The target was a DUF2255 domain-containing protein.

Target sequence: MTVQELETLVQSKKVHQIRCGDHRFIDITIVATEGRFFVRQYKFRKRSWYDAFLVNPEGAMKIGDLEVEIKGVVPDDIDQVNPKVNKAYRKLLGLIYPAMRLTYDTKKHEASTLELVPTL

Starting nanobody, numbered sequentially along the chain: QVQLQESGGGLVQPGGSLRLSCAASGRTFSGSAMSWFRQAPGKEREFVAVASRNDGSTFYADSVQGRFTVSRDDAKNTVYLQMNSLKPEDTAVYYCAIIEVNDFNIIYFYWGQGTQVTVSA

Structure prediction before any mutation:
Amino acid sequence: MTVQELETLVQSKKVHQIRCGDHRFIDITIVATEGRFFVRQYKFRKRSWYDAFLVNPEGAMKIGDLEVEIKGVVPDDIDQVNPKVNKAYRKLLGLIYPAMRLTYDTKKHEASTLELVPTL
Amino acid sequence: QVQLQESGGGLVQPGGSLRLSCAASGRTFSGSAMSWFRQAPGKEREFVAVASRNDGSTFYADSVQGRFTVSRDDAKNTVYLQMNSLKPEDTAVYYCAIIEVNDFNIIYFYWGQGTQVTVSA
């Protein structure tokens, strides 16, 4: 499977699943842009999937029945990629995007960008 | 199963007022945004207004700012849209929507069936 094929599959739906280490799969929105895959937090209470990936980057993402091994990492180029990730969320959410932004803290959301690097 | 039911639409003259209601049922929506969209004949659906449950903030499309007011009654699980100074270009089907993010960061949204607002010159 190519990265472009995976990108198309990810972009076909708003909700997919990820798993850190041997934890359970959780439902999450994954966005894709330029062959790269990203997730962000909306809730910031404590001990999240985000924190788990900072301790152990190994995991998987699940796209329908397809399971792909990943590493979840903070992108080294987060300041450069975040505008592109914002555009990907805007494209995915479409007309609900202005309303969606009132459901979370925008600054914390953008600071929480995590890249899912697939092992293909 | 989430259900959204809009009401309060109708025919009104330019400069008139209407109040739309949208009652949600099926489950509790903590951390949600309740919103209004509209679709005029032959046009794409567009955002109108949103009210956040979390901090009470609101946001409006430029075309309705200062004329429309969105509000919530959380005890009744209901969102309202007060529409004042109505213009013929406000003629559309108005849709209620709920946008919810759960504790696992999953985004859900739900649409109502719509209510017709007609502003006739």

All structures were modeled, and every effect on binding is a computed estimate that has not been tested by experiment.

The first variant combined V101W and Y108R in the binder's CDR3 loop. The starting design had no reliable placement on the target, so neither original residue had assignable contacts. Affinity was expected to stay about the same. The variant could not be placed either, and the starting sequence remained the working design.

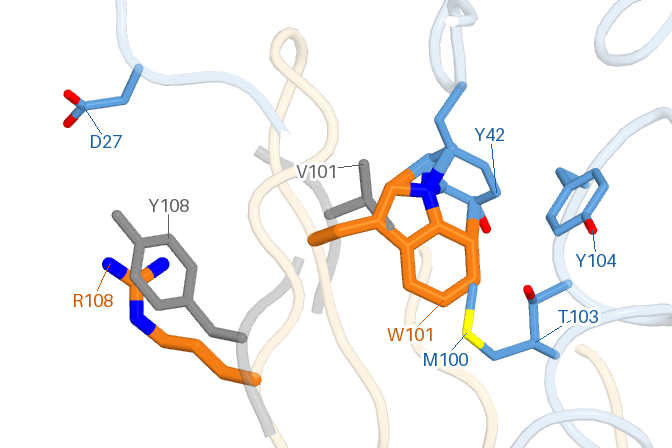
V101W and Y108R are shown with target D27, Y42, M100, T103 and Y104, with old side chains in gray, new ones in orange and target residues in blue. In every panel, a dashed line is a polar contact in that particular model; only those that persist from model to model count as bonds in the text.

F104K and I107F changed two other CDR3 residues whose contacts were undefined. The pair was expected to reduce affinity and was dropped. No dependable complex was available to explain why.

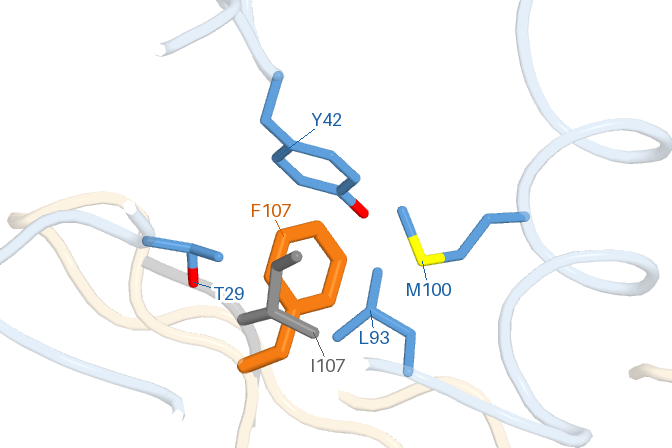
I107F is shown with target T29, Y42, L93 and M100.

A33M in CDR1 was paired with N105D in CDR3, again at positions without known contacts. This variant was expected to enhance affinity and became the working design. A defined interface emerged, with M33 resting against target M100, T103 and Y104. Binder D105 lay against target Q41 and Y42 and formed hydrogen bonds to W49 and the backbone of Y42 and K43. A carboxylate can accept several hydrogen bonds and may have anchored the loop, although neither substitution was tested alone.

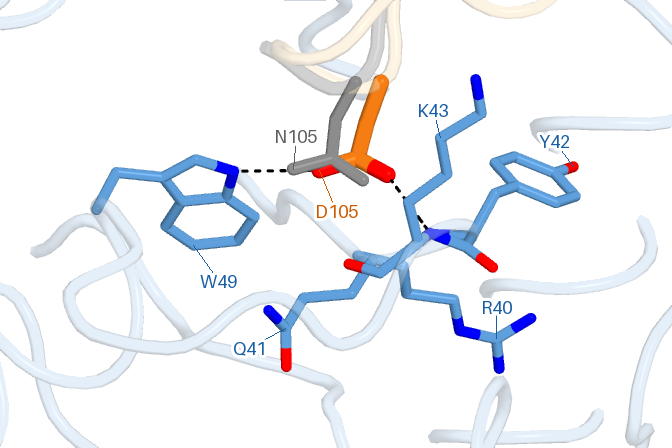
N105D is shown with target R40, Q41, Y42, K43 and W49.

F59S replaced a CDR2 ring that touched target L102 and T103, while I107F replaced a side chain lying against target Y42, L93 and M100. Reduced affinity was expected, and both were discarded. The binder lost its defined placement, perhaps because serine offered too little nonpolar surface or phenylalanine crowded the site.

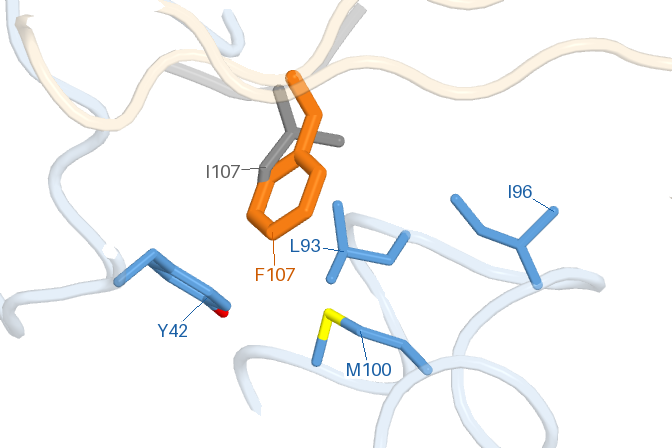
I107F is shown with target Y42, L93, I96 and M100.

D103T and D105S replaced two CDR3 aspartates. D103 had formed a salt bridge with target K43 and a backbone hydrogen bond to R45, and D105 had bonded to target Y42, K43 and W49. The substitutions were expected to reduce affinity and were not kept. The model gave no clear binding mode, possibly because neutral hydroxyls could not stand in for carboxylates beside this basic loop.

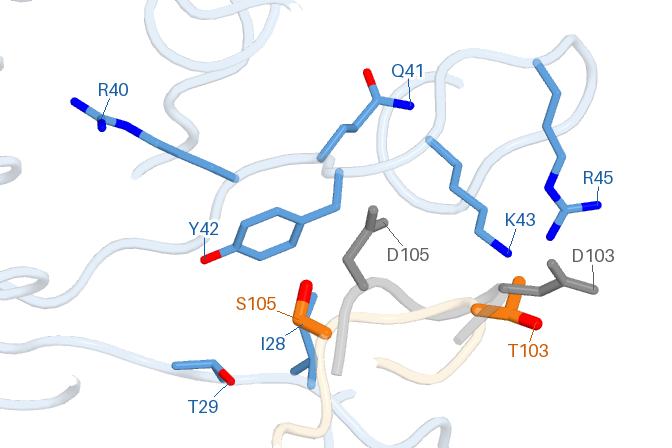
D103T and D105S are shown with target residues including Q41, Y42, K43 and R45.

The next variant carried A97R and V101I. Binder A97 had no consistent target contact, whereas V101 touched target Y42, K43 and Y104. A large reduction in affinity was expected, so the working design stood. The complex became uncertain. Arginine may have disturbed the base of CDR3, or isoleucine may have overfilled the space around valine.

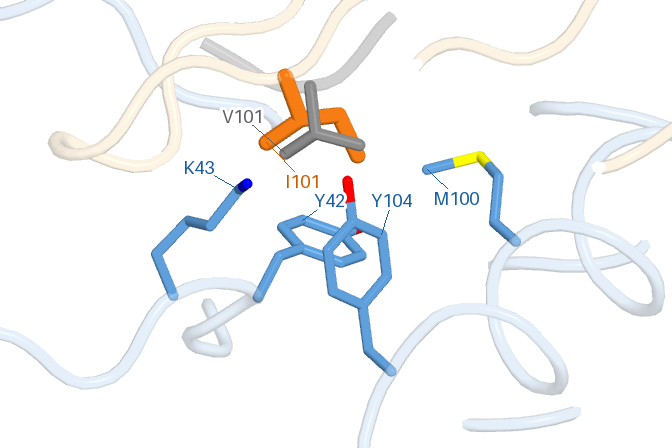
V101I is shown with target Y42, K43, M100 and Y104.

I99L altered a residue lying against target I96 and M100, and D103N neutralized the salt-bridge partner of target K43. Together they were expected to reduce affinity, and neither was retained. No reliable contacts could be assigned, leaving both the altered branching and the lost charge as plausible causes.

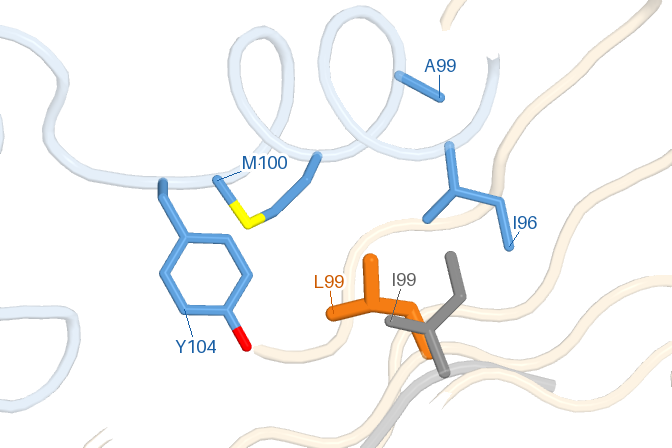
I99L is shown with target I96, A99, M100 and Y104.

R53F and F59N both lay in CDR2, where R53 had no persistent partner and F59 touched target L102 and T103. Little change in affinity was expected, and the working design was kept. F53 stayed unengaged, while N59 touched target L102 and hydrogen-bonded to its backbone. That bond may have offset the lost packing, which included the contacts of binder M33 and V101 with target Y104.

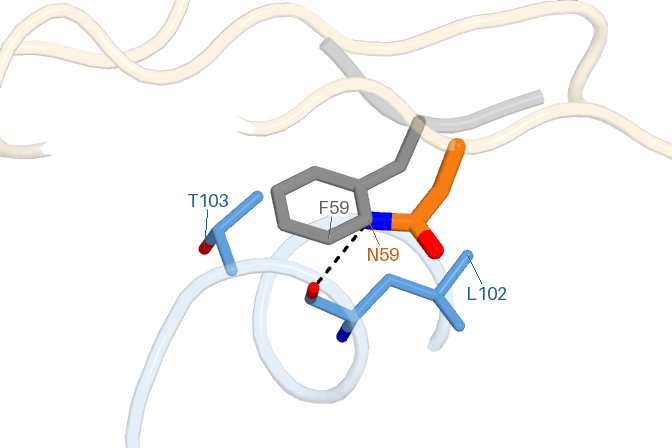
F59N is shown with target L102 and T103.

F59I and D103T changed the ring beside target L102 and T103 and the aspartate beside target K43 and R45. This combination was expected to reduce affinity and was set aside. Its position on the target was unresolved. The result resembled those of earlier variants lacking D103, although F59I could also have contributed.

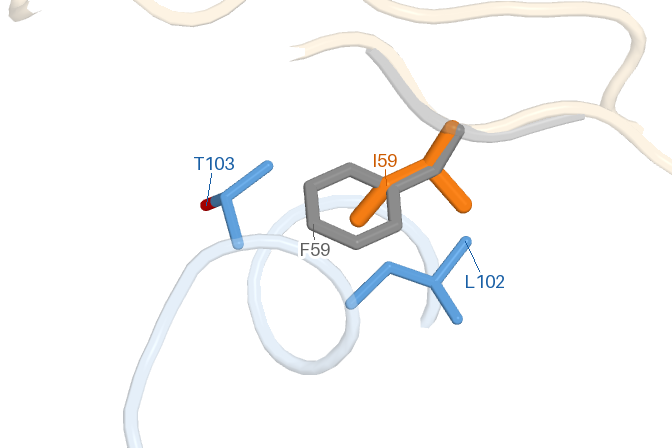
F59I is shown with target L102 and T103, with the variant overlaid on the working design's pose.

D105G removed the side chain bonded to target Y42, K43 and W49, and Y108R replaced a residue that only grazed target K14. The variant was expected to reduce affinity sharply and was rejected. It had no dependable docking geometry. Loss of the aspartate's hydrogen bonds was a likely cause, though an arginine near target K14 may also have been unfavorable.

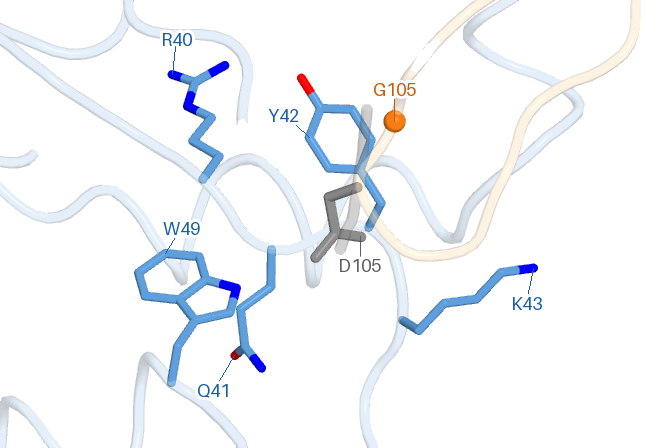
D105G is shown with target R40, Q41, Y42, K43 and W49.

M33P and F109D were introduced together. M33 had touched target M100, T103 and Y104, and F109 had rested on target I96. Greatly enhanced affinity was expected, and both entered the working design. P33 kept the contacts with target T103 and Y104, and D109 still touched I96. Elsewhere, binder D103 lost its salt bridge to target K43, and D105 its packing against Y42. These contacts did not explain the gain. Proline may have stiffened CDR1, or aspartate may have suited the nearby positive charge.

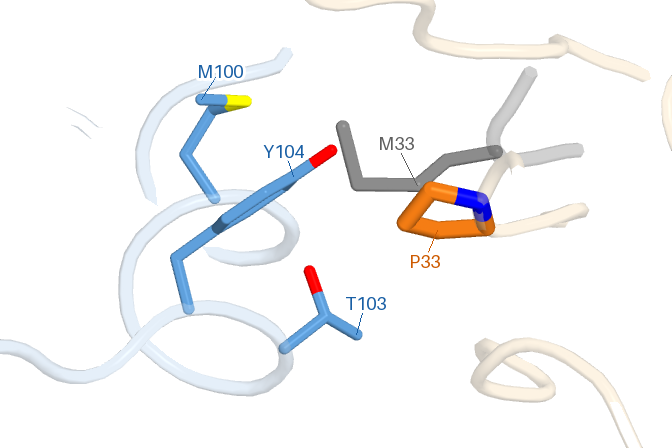
M33P is shown with target M100, T103 and Y104.

I106L changed a single CDR3 residue that lay against target V15, D27 and I28. It was expected to leave affinity essentially unchanged and was not adopted. Leucine met the same residues, although binder W111 lost contact with target L95. The branching of this side chain appeared to matter little.

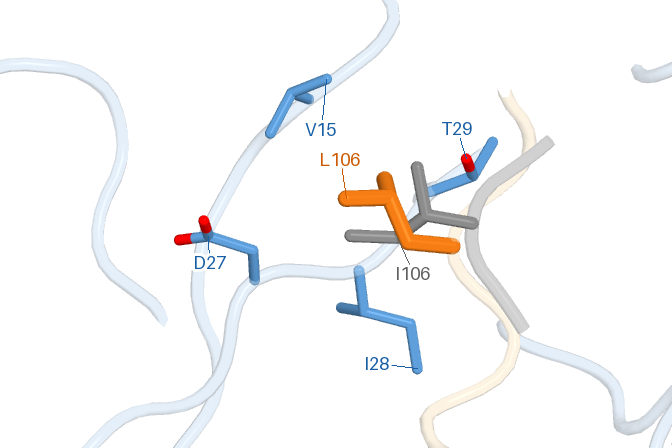
I106L is shown with target V15, D27, I28 and T29.

D103N was then tested alone, at a residue that now touched target R45 and made a backbone hydrogen bond to it. The substitution was expected to reduce affinity substantially, and aspartate was retained. Asparagine preserved both contacts, while binder W111 lost its contact with target L95. Because the two side chains are so similar in shape, the result suggested that negative charge near target K43 and R45 mattered even without a persistent salt bridge.

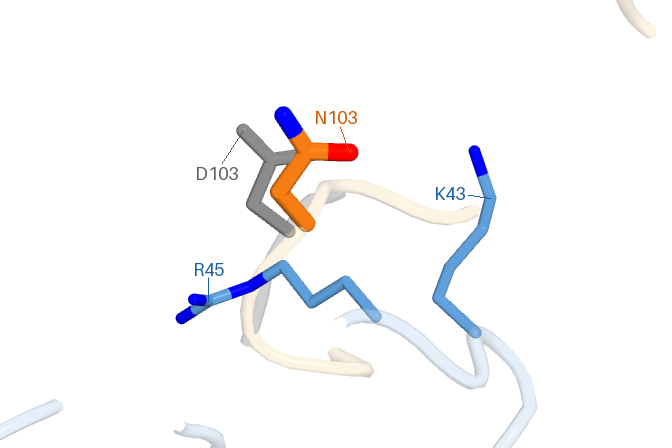
D103N is shown with target K43 and R45.

I106G removed the side chain that contacted target V15, D27 and I28. It was expected to enhance affinity markedly and was carried into the working design. Glycine only brushed the target, but its neighbors gained hydrogen bonds: binder N102 to the backbone of target D27, and the backbones of binder D105 and I107 to target T29. Glycine's small size and flexibility probably let the loop settle against this stretch in a way that neither isoleucine nor leucine allowed.

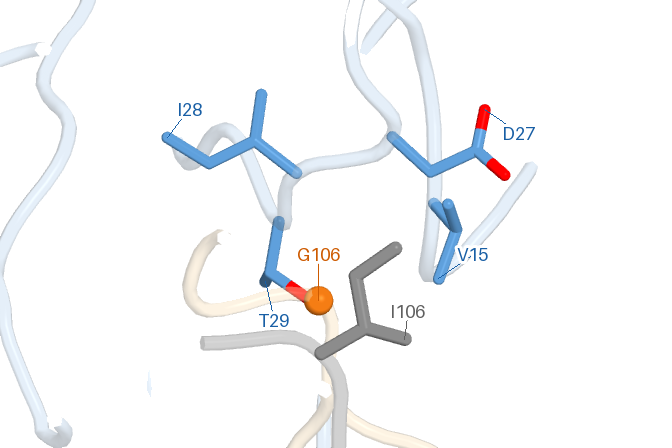
I106G is shown with target V15, D27, I28 and T29.

S52K and D105V replaced a CDR2 serine touching target T103 and the aspartate bonded to target T29, Y42, K43 and W49. Much lower affinity was expected, and the pair was dropped. The binder could no longer be placed reliably. Valine cannot make side-chain hydrogen bonds, and lysine may have been too large or too positive for its site.

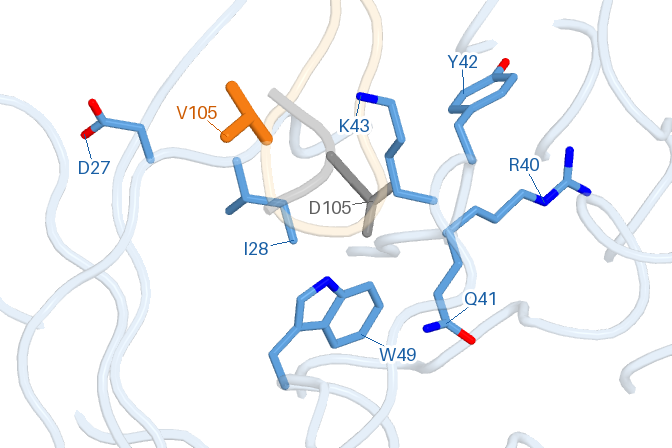
D105V is shown with target residues including Q41, Y42, K43 and W49, with the variant overlaid on the working design's pose.

P33F was combined with D109E. P33 touched target T103 and Y104, while D109 touched target I96 and by now formed a salt bridge with K14. These substitutions were expected to reduce affinity strongly and were not kept. Both new residues retained those partners, and binder D103 regained its salt bridge with target K43, but binder R53 and V101 lost contact with target Y104. The bulky ring may have displaced its neighbors, although an effect of the longer glutamate could not be excluded.

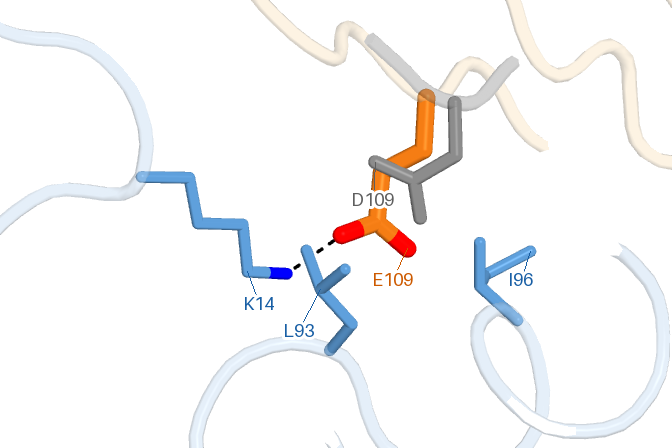
D109E is shown with target K14, L93 and I96.

P33A and F104L changed the proline beside target T103 and Y104 and a phenylalanine that lay on target I26, with a backbone hydrogen bond to W49. A steep reduction in affinity was expected, leaving the working design unchanged. A33 made no lasting contact, and L104 kept target I26 but lost the bond to W49. Binder F47 and V50 gained contacts with target P98 and A99, while binder N102 and W111 lost theirs with target D27 and I96. The smaller side chains may have let the binder shift into a poorer fit.

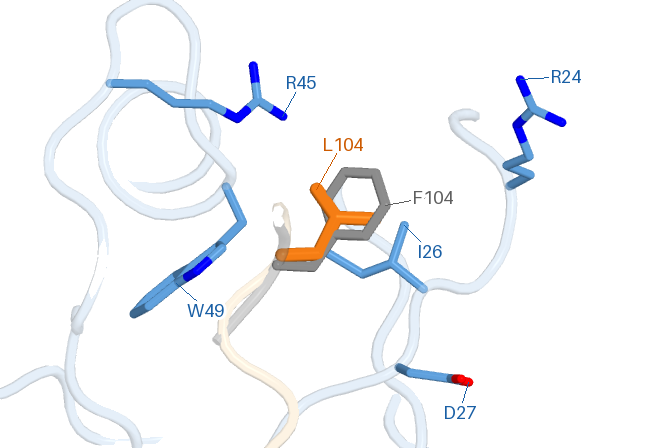
F104L is shown with target R24, I26, D27, R45 and W49.

F59W enlarged the ring against target L102 and T103, and I107S shortened the side chain lying among target T29, Y42, L93 and M100. The variant was expected to reduce affinity greatly and was discarded. No trustworthy complex emerged. Serine probably left a largely nonpolar site unfilled, and tryptophan may also have fitted poorly.

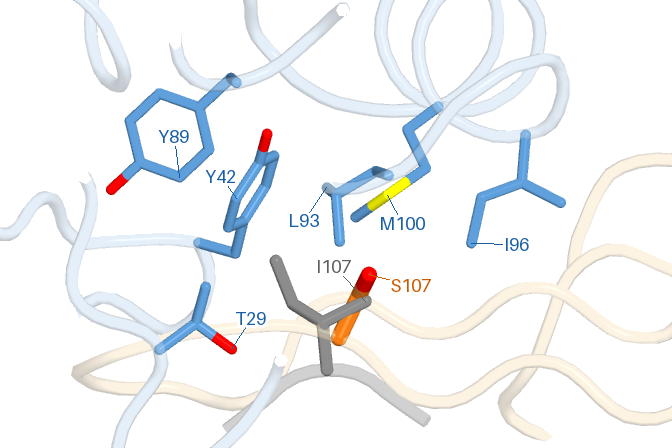
I107S is shown with target T29, Y42, Y89, L93, I96 and M100, with the variant overlaid on the working design's pose.

The best design overall carried A33P, N105D, I106G and F109D. It had a confidently modeled interface and far higher expected affinity than the starting nanobody.

Final sequence: QVQLQESGGGLVQPGGSLRLSCAASGRTFSGSPMSWFRQAPGKEREFVAVASRNDGSTFYADSVQGRFTVSRDDAKNTVYLQMNSLKPEDTAVYYCAIIEVNDFDGIYDYWGQGTQVTVSA

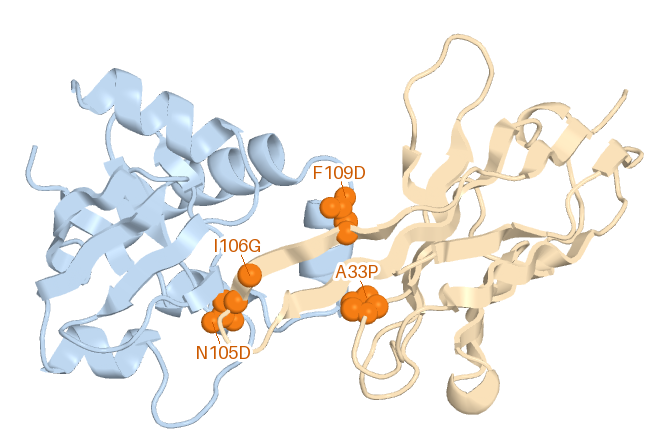
The final complex is shown with the target in pale blue, the binder in pale orange and the side chains that differ from the start as orange spheres.

The predictions favored an acidic CDR3 facing the target's basic loops. In the final model, binder D103 and D109 formed salt bridges with target R45 and K14, and binder D105 hydrogen-bonded to target W49 and the backbone of T29, Y42 and K43. Glycine was preferred at binder position 106, apparently to let neighboring residues bond to target D27 and T29.

They also favored nonpolar side chains of closely matched size against the target's helical surface. Binder I99 and I107 together covered target L93, I96 and M100, binder P33 and F59 covered target L102 to Y104, and framework residues F37, F47 and W111 extended the patch. Binder F104 supplied a ring against target I26.

The clearest change to avoid was neutralizing binder D103. Variants that replaced D105, P33, F104, I99 or I107, or placed long basic side chains at binder positions 52 or 97, also had lower predicted affinity, although each of these changes was tested only alongside another substitution.